Substitutions in an antibody Fv against a Poribacteria DUF433 protein

The target is a DUF433 domain-containing protein from Poribacteria bacterium, possibly a single domain of it.

Target sequence: MKKSMNKVNKMPKRTYKRVNLGKYIVADPYICHGKPTFKGTRKMVHCLIEAFESGFSIDELVDEAELPRAAIVEAIELAAKAVKKYYSVPYPKPKPIEEVIKEEAASSGGVTAGDKG

Starting Fv, numbered sequentially along each chain: VH: EVQLQESGPSLVKPSQTLSLTCSVTGDSVTSEFWSWIRKFPGNKLEYMGYITSSGSTYYHPSLKSRISITRDTSKNQYYLQLNSVTTEDTATYYCASSRGEVWGAGTTVTVSS VL: DIVLTQSPATLSVTPGDSVSLSCRASQSVSDFLHWYQQKSHESPRLLIKYVSTRLSGIPSRFSGSGSGTDFTLSINSVETEDFGMYFCQQRRRKNSTFGGGTKLEIK

The predicted pose of the binder on its target:
């Protein structure tokens, strides 16, 4: 059966895009409200990560979620990257070692340079 | 086709050990995770624990001091042992795959003097 | 332990009625919520896994919905073969638990 066509079938343009997050993981705006899921499933990655807090091993999660071990490893890697990206705070960058040495010489240089003796 | 069948005594005296066998056909006892579940009078189900494909076990905390789940790969069976039973252990006992997709027929065990 | 509270305890219906069975968890179980049917003198039968995924061979009149703590099993147009007990199960924790069940019986 062909779709019926009329002049107003086109909705306002939507720019929701599926984002590939790895070999096994995708964020699809039309699946689970865009939350990351394992490809071909509605299993959300964060739900699987939360299962570790209850003491599941990777092998137990392979059985429980019916997912390849590699998919679970990919989820852990993605979670680690997200923690680093979203919860790091601004920090003062370490000074180059040459700047540190220069500042040490200048601060104590009165002792070295002033010993004219 | 995977099939599970429980066997064991239907009557056990208090303070004794309840021992049940699950015979697995159509699959290896080492290729899946296998569980024991019981149903009390009044239709309450309790998940007792499981044995993994590698032989590791998990037990419900309330049973941990009394329960043992083991297997024999040469007989393709796994077992439930529940020590120091009381009348509160009267139930229908089921073996099942850990995801609940395959169940045995169940065996009713009464704990009575 | 995560407590699963099923309501109502009993549903009395006529074949052809549509019903909804509730399962409420005491804390989030994410999508690790499963539904079983147990008819008289039978072992439990898994109907729906992961909230909404029907197992092979389960009629399309059965559907599941919900998330987190509130879950529903719906049966559209109950058939005589559907009468029996229905249990929800969470596997979010290793110490899995079942709800107390809902009895679906003929009015």
């Amino acid at each position: 059966m062909k779709k019926s066509m009329n002049k107003v079938n086109k909705m306002p343009k939507r720019t929701y895009k599926r984002v590939n997050l790895g070999k096994y993981i995708v964020a699809d705006p039309y699946i689970c409200h865009g939350k990351p899921t394992f490809k071909g499933t509605r299993k959300m990655v964060h739900c699987l990560i939360e299962a570790f807090e209850s003491g599941f091993s990777i092998d137990e999660l392979v059985d429980e979620a019916e997912l390849p071990r590699a998919a679970i490893v990919e989820a852990i890697e993605l979670a680690a990257k997200a923690v680093k990206k979203y919860y790091s705070v601004p920090y003062p960058k370490p000074k180059p070692i040459e700047e540190v040495i220069k500042e040490e010489a200048a601060s104590s240089g009165g002792v070295t340079a002033g010993d004219k003796g | 086709e995977v099939q599970l069948q429980e066997s064991g005594p239907s009557l056990v005296k208090p303070s004794q050990t309840l021992s049940l066998t699950c015979s697995v056909t159509g699959d290896s006892v080492t290729s899946e995770f296998w569980s024991w579940i019981r149903k009390f009078p009044g239709n309450k189900l309790e998940y007792m624990g499981y044995i993994t494909s590698s032989g590791s076990t998990y037990y419900h905390p309330s049973l941990k001091s009394r329960i043992s789940i083991t297997r024999d790969t040469s007989k393709n069976q796994y077992y439930l042992q529940l020590n120091s039973v009381t009348t509160e252990d009267t139930a229908t006992y089921y073996c099942a795959s850990s995801r609940g997709e395959v169940w045995g027929a169940g065996t009713t065990v009464t704990v009575s003097s | 332990d995560i407590v699963l509270t099923q309501s109502p305890a009993t549903l009395s219906v006529t074949p052809g009625d549509s019903v909804s069975l509730s399962c409420r968890a005491s804390q989030s179980v994410s999508d690790f919520l499963h539904w079983y049917q147990q008819k008289s003198h039978e072992s439990p039968r898994l109907l729906i896994k992961y909230v909404s995924t029907r197992l092979s061979g389960i009629p399309s009149r059965f559907s599941g919905s919900g998330s987190g703590t509130d879950f529903t099993l719906s049966i559209n147009s109950v058939e005589t073969e559907d009468f029996g007990m229905y249990f929800c199960q969470q596997r979010r924790r290793k110490n899995s638990t079942f709800g107390g069940g809902t009895k679906l019986e003929i009015k």

Every structure and every statement about binding here comes from computation, and none from measurement.

1. The light S30H+R92I+R93G variant is dropped, with far weaker predicted binding. In the starting design, light Ser30 hydrogen-bonds to target Glu50, light Arg92 forms a salt bridge with target Glu53, and light Arg93 rests against target Ser54. Removing two positive charges beside an acidic helix may be costly, but the mutant has no reliable pose in which to check this.

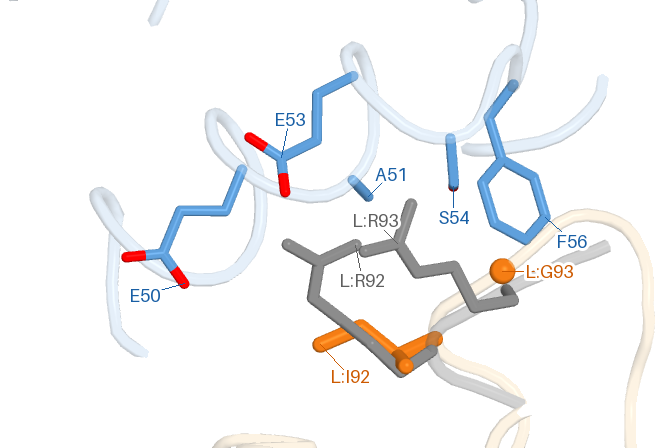
Light R92I+R93G laid onto the earlier pose near target Glu50, Glu53 and Ser54, with old side chains gray, new ones orange and target residues blue. Here and below, any dashes link polar atoms that lie close in one sampled model; the text counts only contacts that most of the models share.

2. Mutant light S30G shows greatly enhanced predicted binding and becomes the best design so far. Glycine gives up the serine's hydrogen bond to target Glu50 and only grazes target Cys47, while neighboring light Asp31 gains a hydrogen bond to the backbone of target Met44. A more flexible CDR-L1 may settle better here, so look beyond the substituted residue when judging a change.

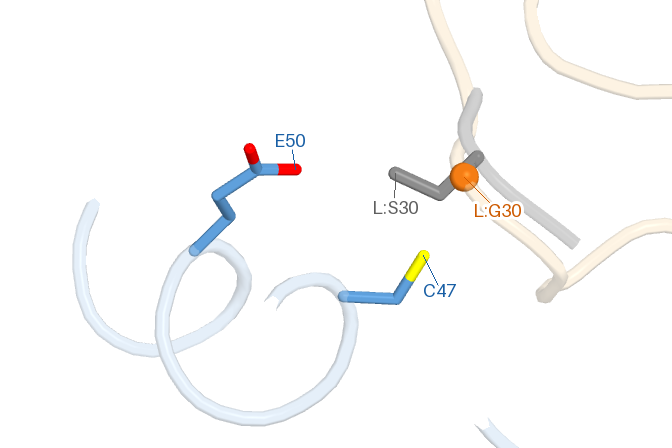
Light S30G with target Cys47 and Glu50.

3. Light F32L+R91Q+R93L, compared with the best design so far, is predicted to reduce affinity sharply and yields no dependable pose. Before the change, light Phe32 packs against target Ala51 and Glu64, while light Arg91 and Arg93 form salt bridges with target Glu64 and Glu53, respectively. Neutral side chains cannot replace those charge pairs, though the loss cannot be assigned to one substitution.

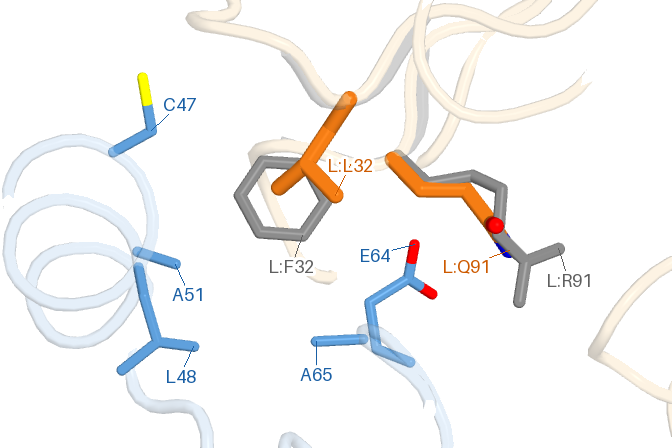
Light F32L+R91Q laid onto the earlier pose near target Ala51, Glu64 and Ala65.

4. The light G30H+S52Y+K94R variant is set aside, as it is predicted to bind worse. Light His30 packs on target Cys47, light Tyr52 finds no steady partner, and light Arg94 repeats the lysine's contacts. Light Asp31 gains a salt bridge to target Lys43 but loses target Met44 and Cys47, and light Phe32 leaves target Ala51. These shifts in CDR-L1 may account for the decline.

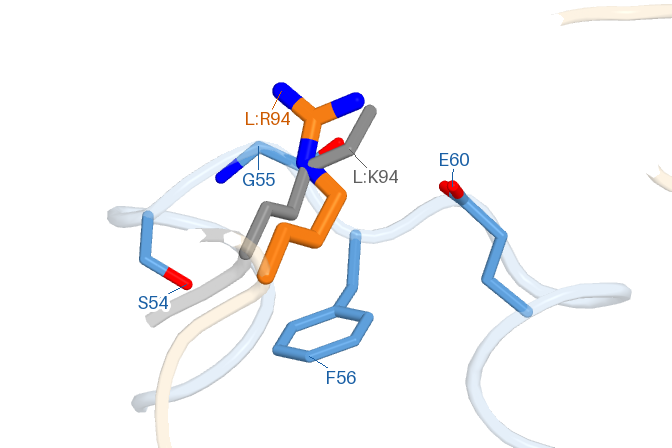
Light K94R with target Gly55, Phe56 and Glu60.

5. Mutant light K94W has severely diminished predicted binding and cannot be placed on the target with confidence. Light Lys94, in CDR-L3, lies along target Gly55 and Phe56, hydrogen-bonds to the Gly55 backbone and pairs with target Glu60. This lone substitution suggests that the site needs a slender, positive side chain, which tryptophan is not.

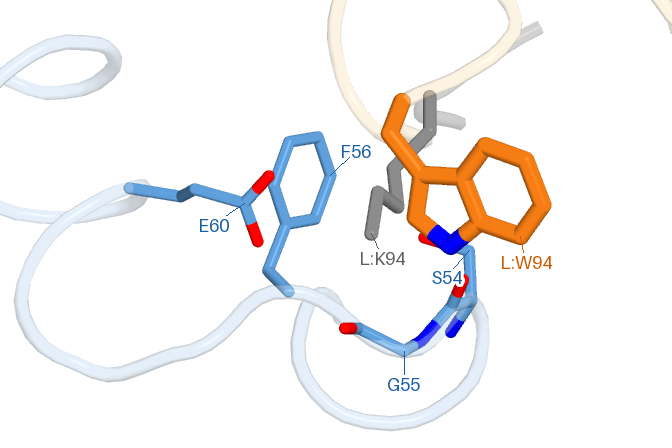
Light K94W laid onto the earlier pose near target Gly55, Phe56 and Glu60.

6. Light S52Y+R92I+K94R is predicted to enhance affinity over the best design so far, and all three substitutions are carried forward. Light Tyr52 packs on target Arg42, which serine only brushed. Light Ile92 gives up the arginine's polar contacts but keeps a nonpolar one with target Ala51. Light Arg94 retains the salt bridge to target Glu60 and adds a backbone hydrogen bond to target Ser54. S52Y and K94R also appeared in mutant 4, so their value probably depends on the accompanying changes.

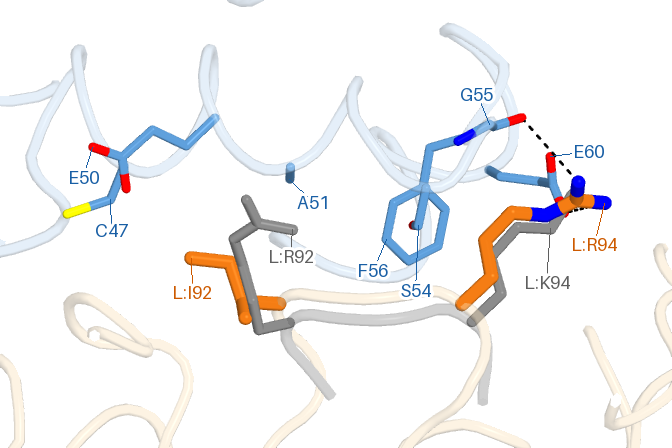
Light K94R+R92I with target Ala51, Ser54, Phe56 and Glu60.

7. The heavy Y58N + light H34N variant is discarded for weaker predicted binding. Heavy position 58 hardly reaches target Glu60 with either side chain, and light Asn34 loses the histidine's faint contact with target Glu64. Light Phe32 even gains packing on that glutamate, so the contacts do not explain the result.

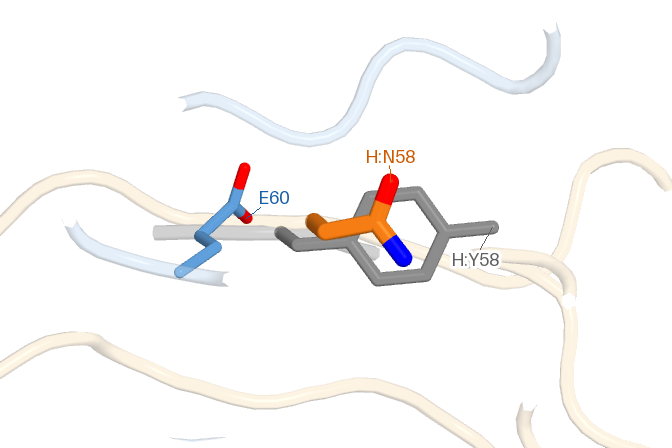
Heavy Y58N with target Glu60.

8. Mutant light G30H+N95P shows enhanced predicted binding and becomes the best design so far. Where glycine made little contact, light His30 packs on target Met44 and Cys47 and hydrogen-bonds to target Glu50. Light Asp31 now pairs with target Arg42, and light Phe32 gains target Lys43 and Leu48. Light Pro95 loses the asparagine's marginal contact with target Ser54 but may stiffen CDR-L3. Histidine at light 30 also featured in two losing mutants, so context appears to matter.

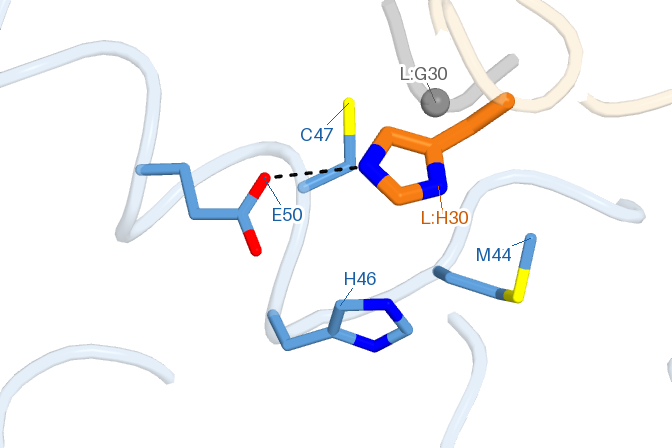
Light G30H with target Met44, Cys47 and Glu50.

9. Light F32W+Y52S+R94K, set against the best design so far, is predicted to reduce affinity and is not kept. Light Trp32 touches the same target residues as phenylalanine, and light Lys94 keeps the arginine's contacts. However, light Ser52 no longer reaches target Arg42, and light Tyr50 loses target Ala65. Reduced aromatic packing by CDR-L2 is a plausible cause.

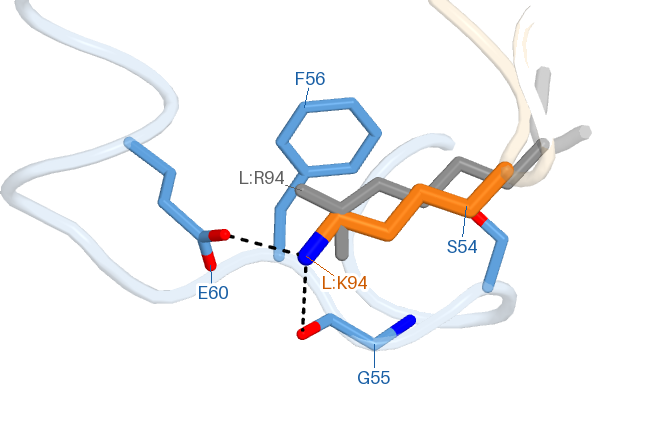
Light R94K with target Ser54, Gly55, Phe56 and Glu60.

10. The heavy F33L + light I92F variant is dropped, with lower predicted affinity. Heavy Phe33, in CDR-H1, spans target Asp59, Glu60 and Asp63, whereas leucine reaches only Asp63. Light Phe92 adds packing on target Glu50, but light Asp31 loses its salt bridge to target Arg42. The gains around CDR-L3 apparently fail to offset the losses.

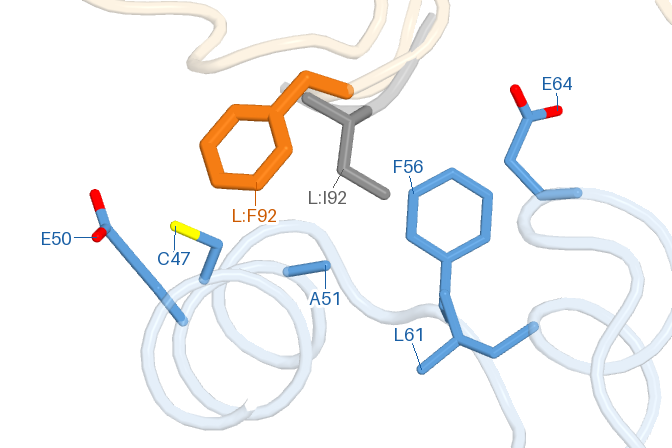
Light I92F with target Glu50 and Ala51.

11. Mutant heavy F33Y+S98H + light Y50L has diminished predicted binding and is left behind. Heavy Tyr33 hydrogen-bonds to the backbone of target Asp59, and heavy His98 bonds to target Glu64 where serine bonded to target Asp63. Light Leu50 loses the tyrosine's hydrogen bonds to target Glu66 and the Glu64 backbone, along with most of its packing. That is the likeliest cost, since leucine has neither a ring nor a hydroxyl.

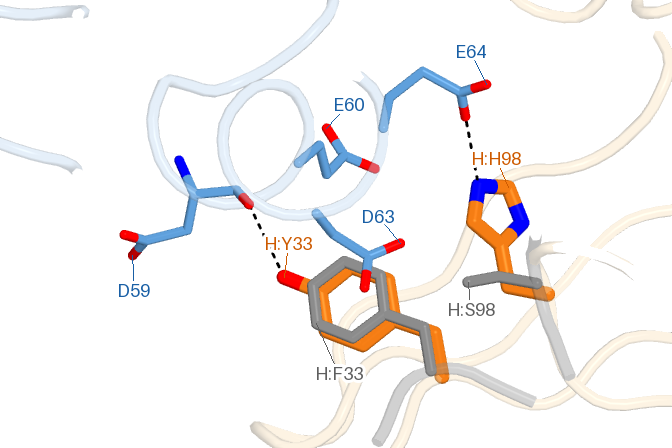
Heavy F33Y+S98H with target Asp59, Glu60, Asp63 and Glu64.

12. Light H30Q+H34D+R91I is predicted to reduce affinity steeply relative to the best design so far, and no trustworthy pose emerges. The mutant replaces the light His30 ring that lies on target Met44 and Cys47. It also removes the salt bridge from light Arg91 to target Glu64 and puts an aspartate at light 34, near that same glutamate. Trading attraction for repulsion there could explain the loss.

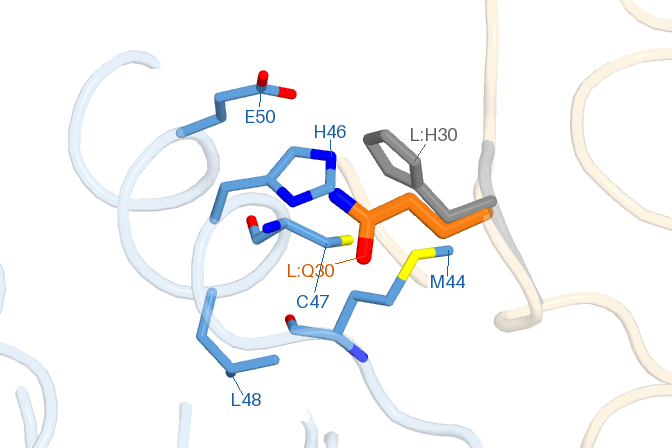
Light H30Q laid onto the earlier pose near target Met44, Cys47 and Glu50.

13. The light Y50Q+R93N variant is rejected, as it is predicted to bind worse. Light Gln50 hydrogen-bonds to target Lys43 and the Glu64 backbone but lacks the tyrosine's packing across target Lys43, Ala65 and Glu66. Light Asn93 loses the arginine's salt bridge to target Glu50, and light Asp31 parts from target Arg42. New hydrogen bonds seem a poor exchange for ring packing and charge pairs.

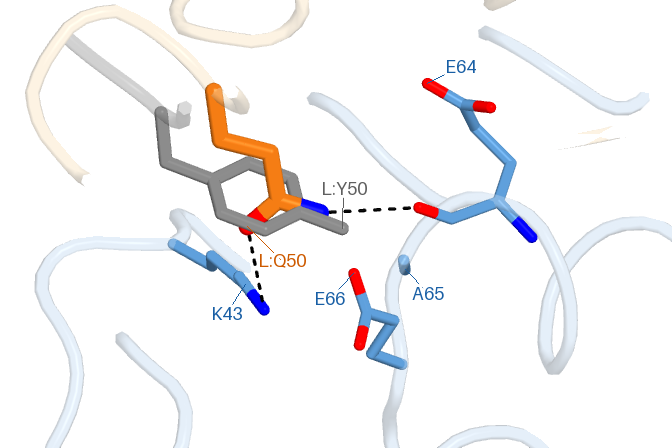
Light Y50Q with target Lys43, Glu64, Ala65 and Glu66.

14. Mutant heavy T52N leaves predicted binding about the same, and the best design so far stands. Heavy Thr52, in CDR-H2, only skims target Glu60, and asparagine makes no lasting contact. A position at the rim of the interface probably has little to lose from such a swap.

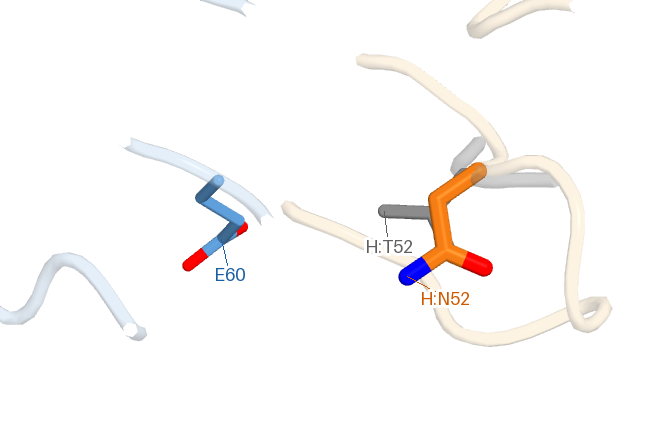
Heavy T52N with target Glu60.

15. Heavy Y50W + light R91N, compared with the best design so far, is predicted to reduce affinity greatly. Heavy Trp50 keeps the tyrosine's hydrogen bond to target Glu60 and adds packing on target Phe56. Light Asn91 holds target Glu64 by a hydrogen bond in place of a salt bridge, and light Asp31 loses target Arg42. The missing charge is the likelier cause, although tryptophan is never tested alone.

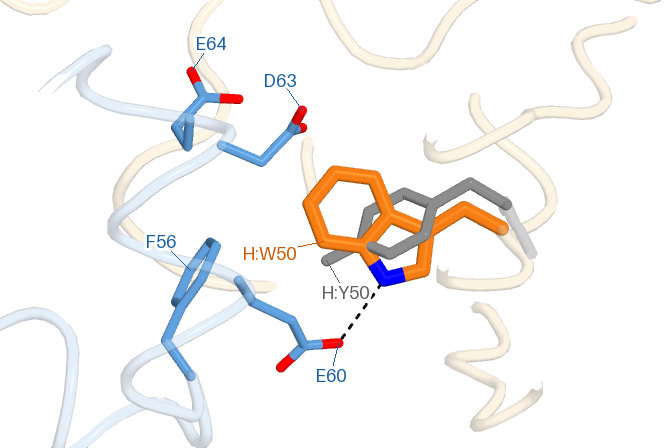
Heavy Y50W with target Phe56 and Glu60.

The best design overall is mutant 8, which carries light S30H+S52Y+R92I+K94R+N95P and an unchanged heavy chain. It has a confidently modelled interface and is predicted to bind far better than the start.

Final sequence: VH: EVQLQESGPSLVKPSQTLSLTCSVTGDSVTSEFWSWIRKFPGNKLEYMGYITSSGSTYYHPSLKSRISITRDTSKNQYYLQLNSVTTEDTATYYCASSRGEVWGAGTTVTVSS VL: DIVLTQSPATLSVTPGDSVSLSCRASQSVHDFLHWYQQKSHESPRLLIKYVYTRLSGIPSRFSGSGSGTDFTLSINSVETEDFGMYFCQQRIRRPSTFGGGTKLEIK

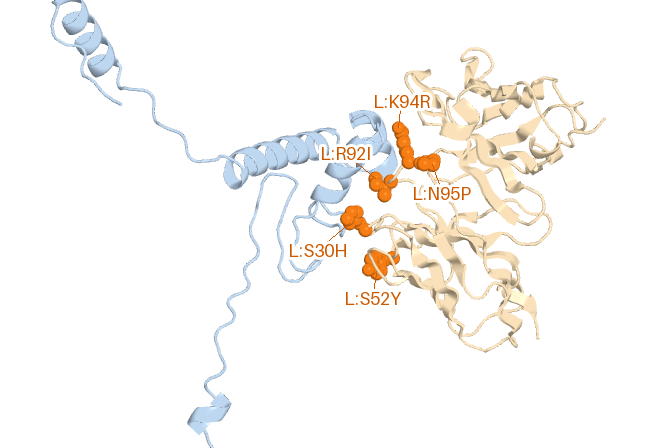
The final complex, with the target pale blue, the binder pale orange and side chains that differ from the start as orange spheres.

The predictions favor positive side chains facing this target's acidic residues. Light Arg91 pairs with target Glu64, light Arg94 with Glu60, light Arg93 with Glu50, light Lys49 with Glu66, and heavy Arg99 with Asp63 and Glu66. Light 94 accepts lysine or arginine, while light 92, facing target Ala51, can be a nonpolar isoleucine.

They also favor rings around those charges: light Phe32 and Tyr50 over target Lys43 and Ala65, light Tyr52 on target Arg42, and heavy Phe33 and Tyr50 against target Glu60. Light 30 does well as glycine or, in a suitable background, histidine, and light Asp31 supplies a negative partner for target Arg42.

The changes they most disfavor are tryptophan at light 94 and loss of the charge at light 91, where every replacement comes with a large predicted drop. Replacing light Arg93, light Phe32, light Tyr50 or heavy Phe33 also looks unpromising. Apart from K94W, these warnings rest on combined substitutions, so each position's share remains an inference.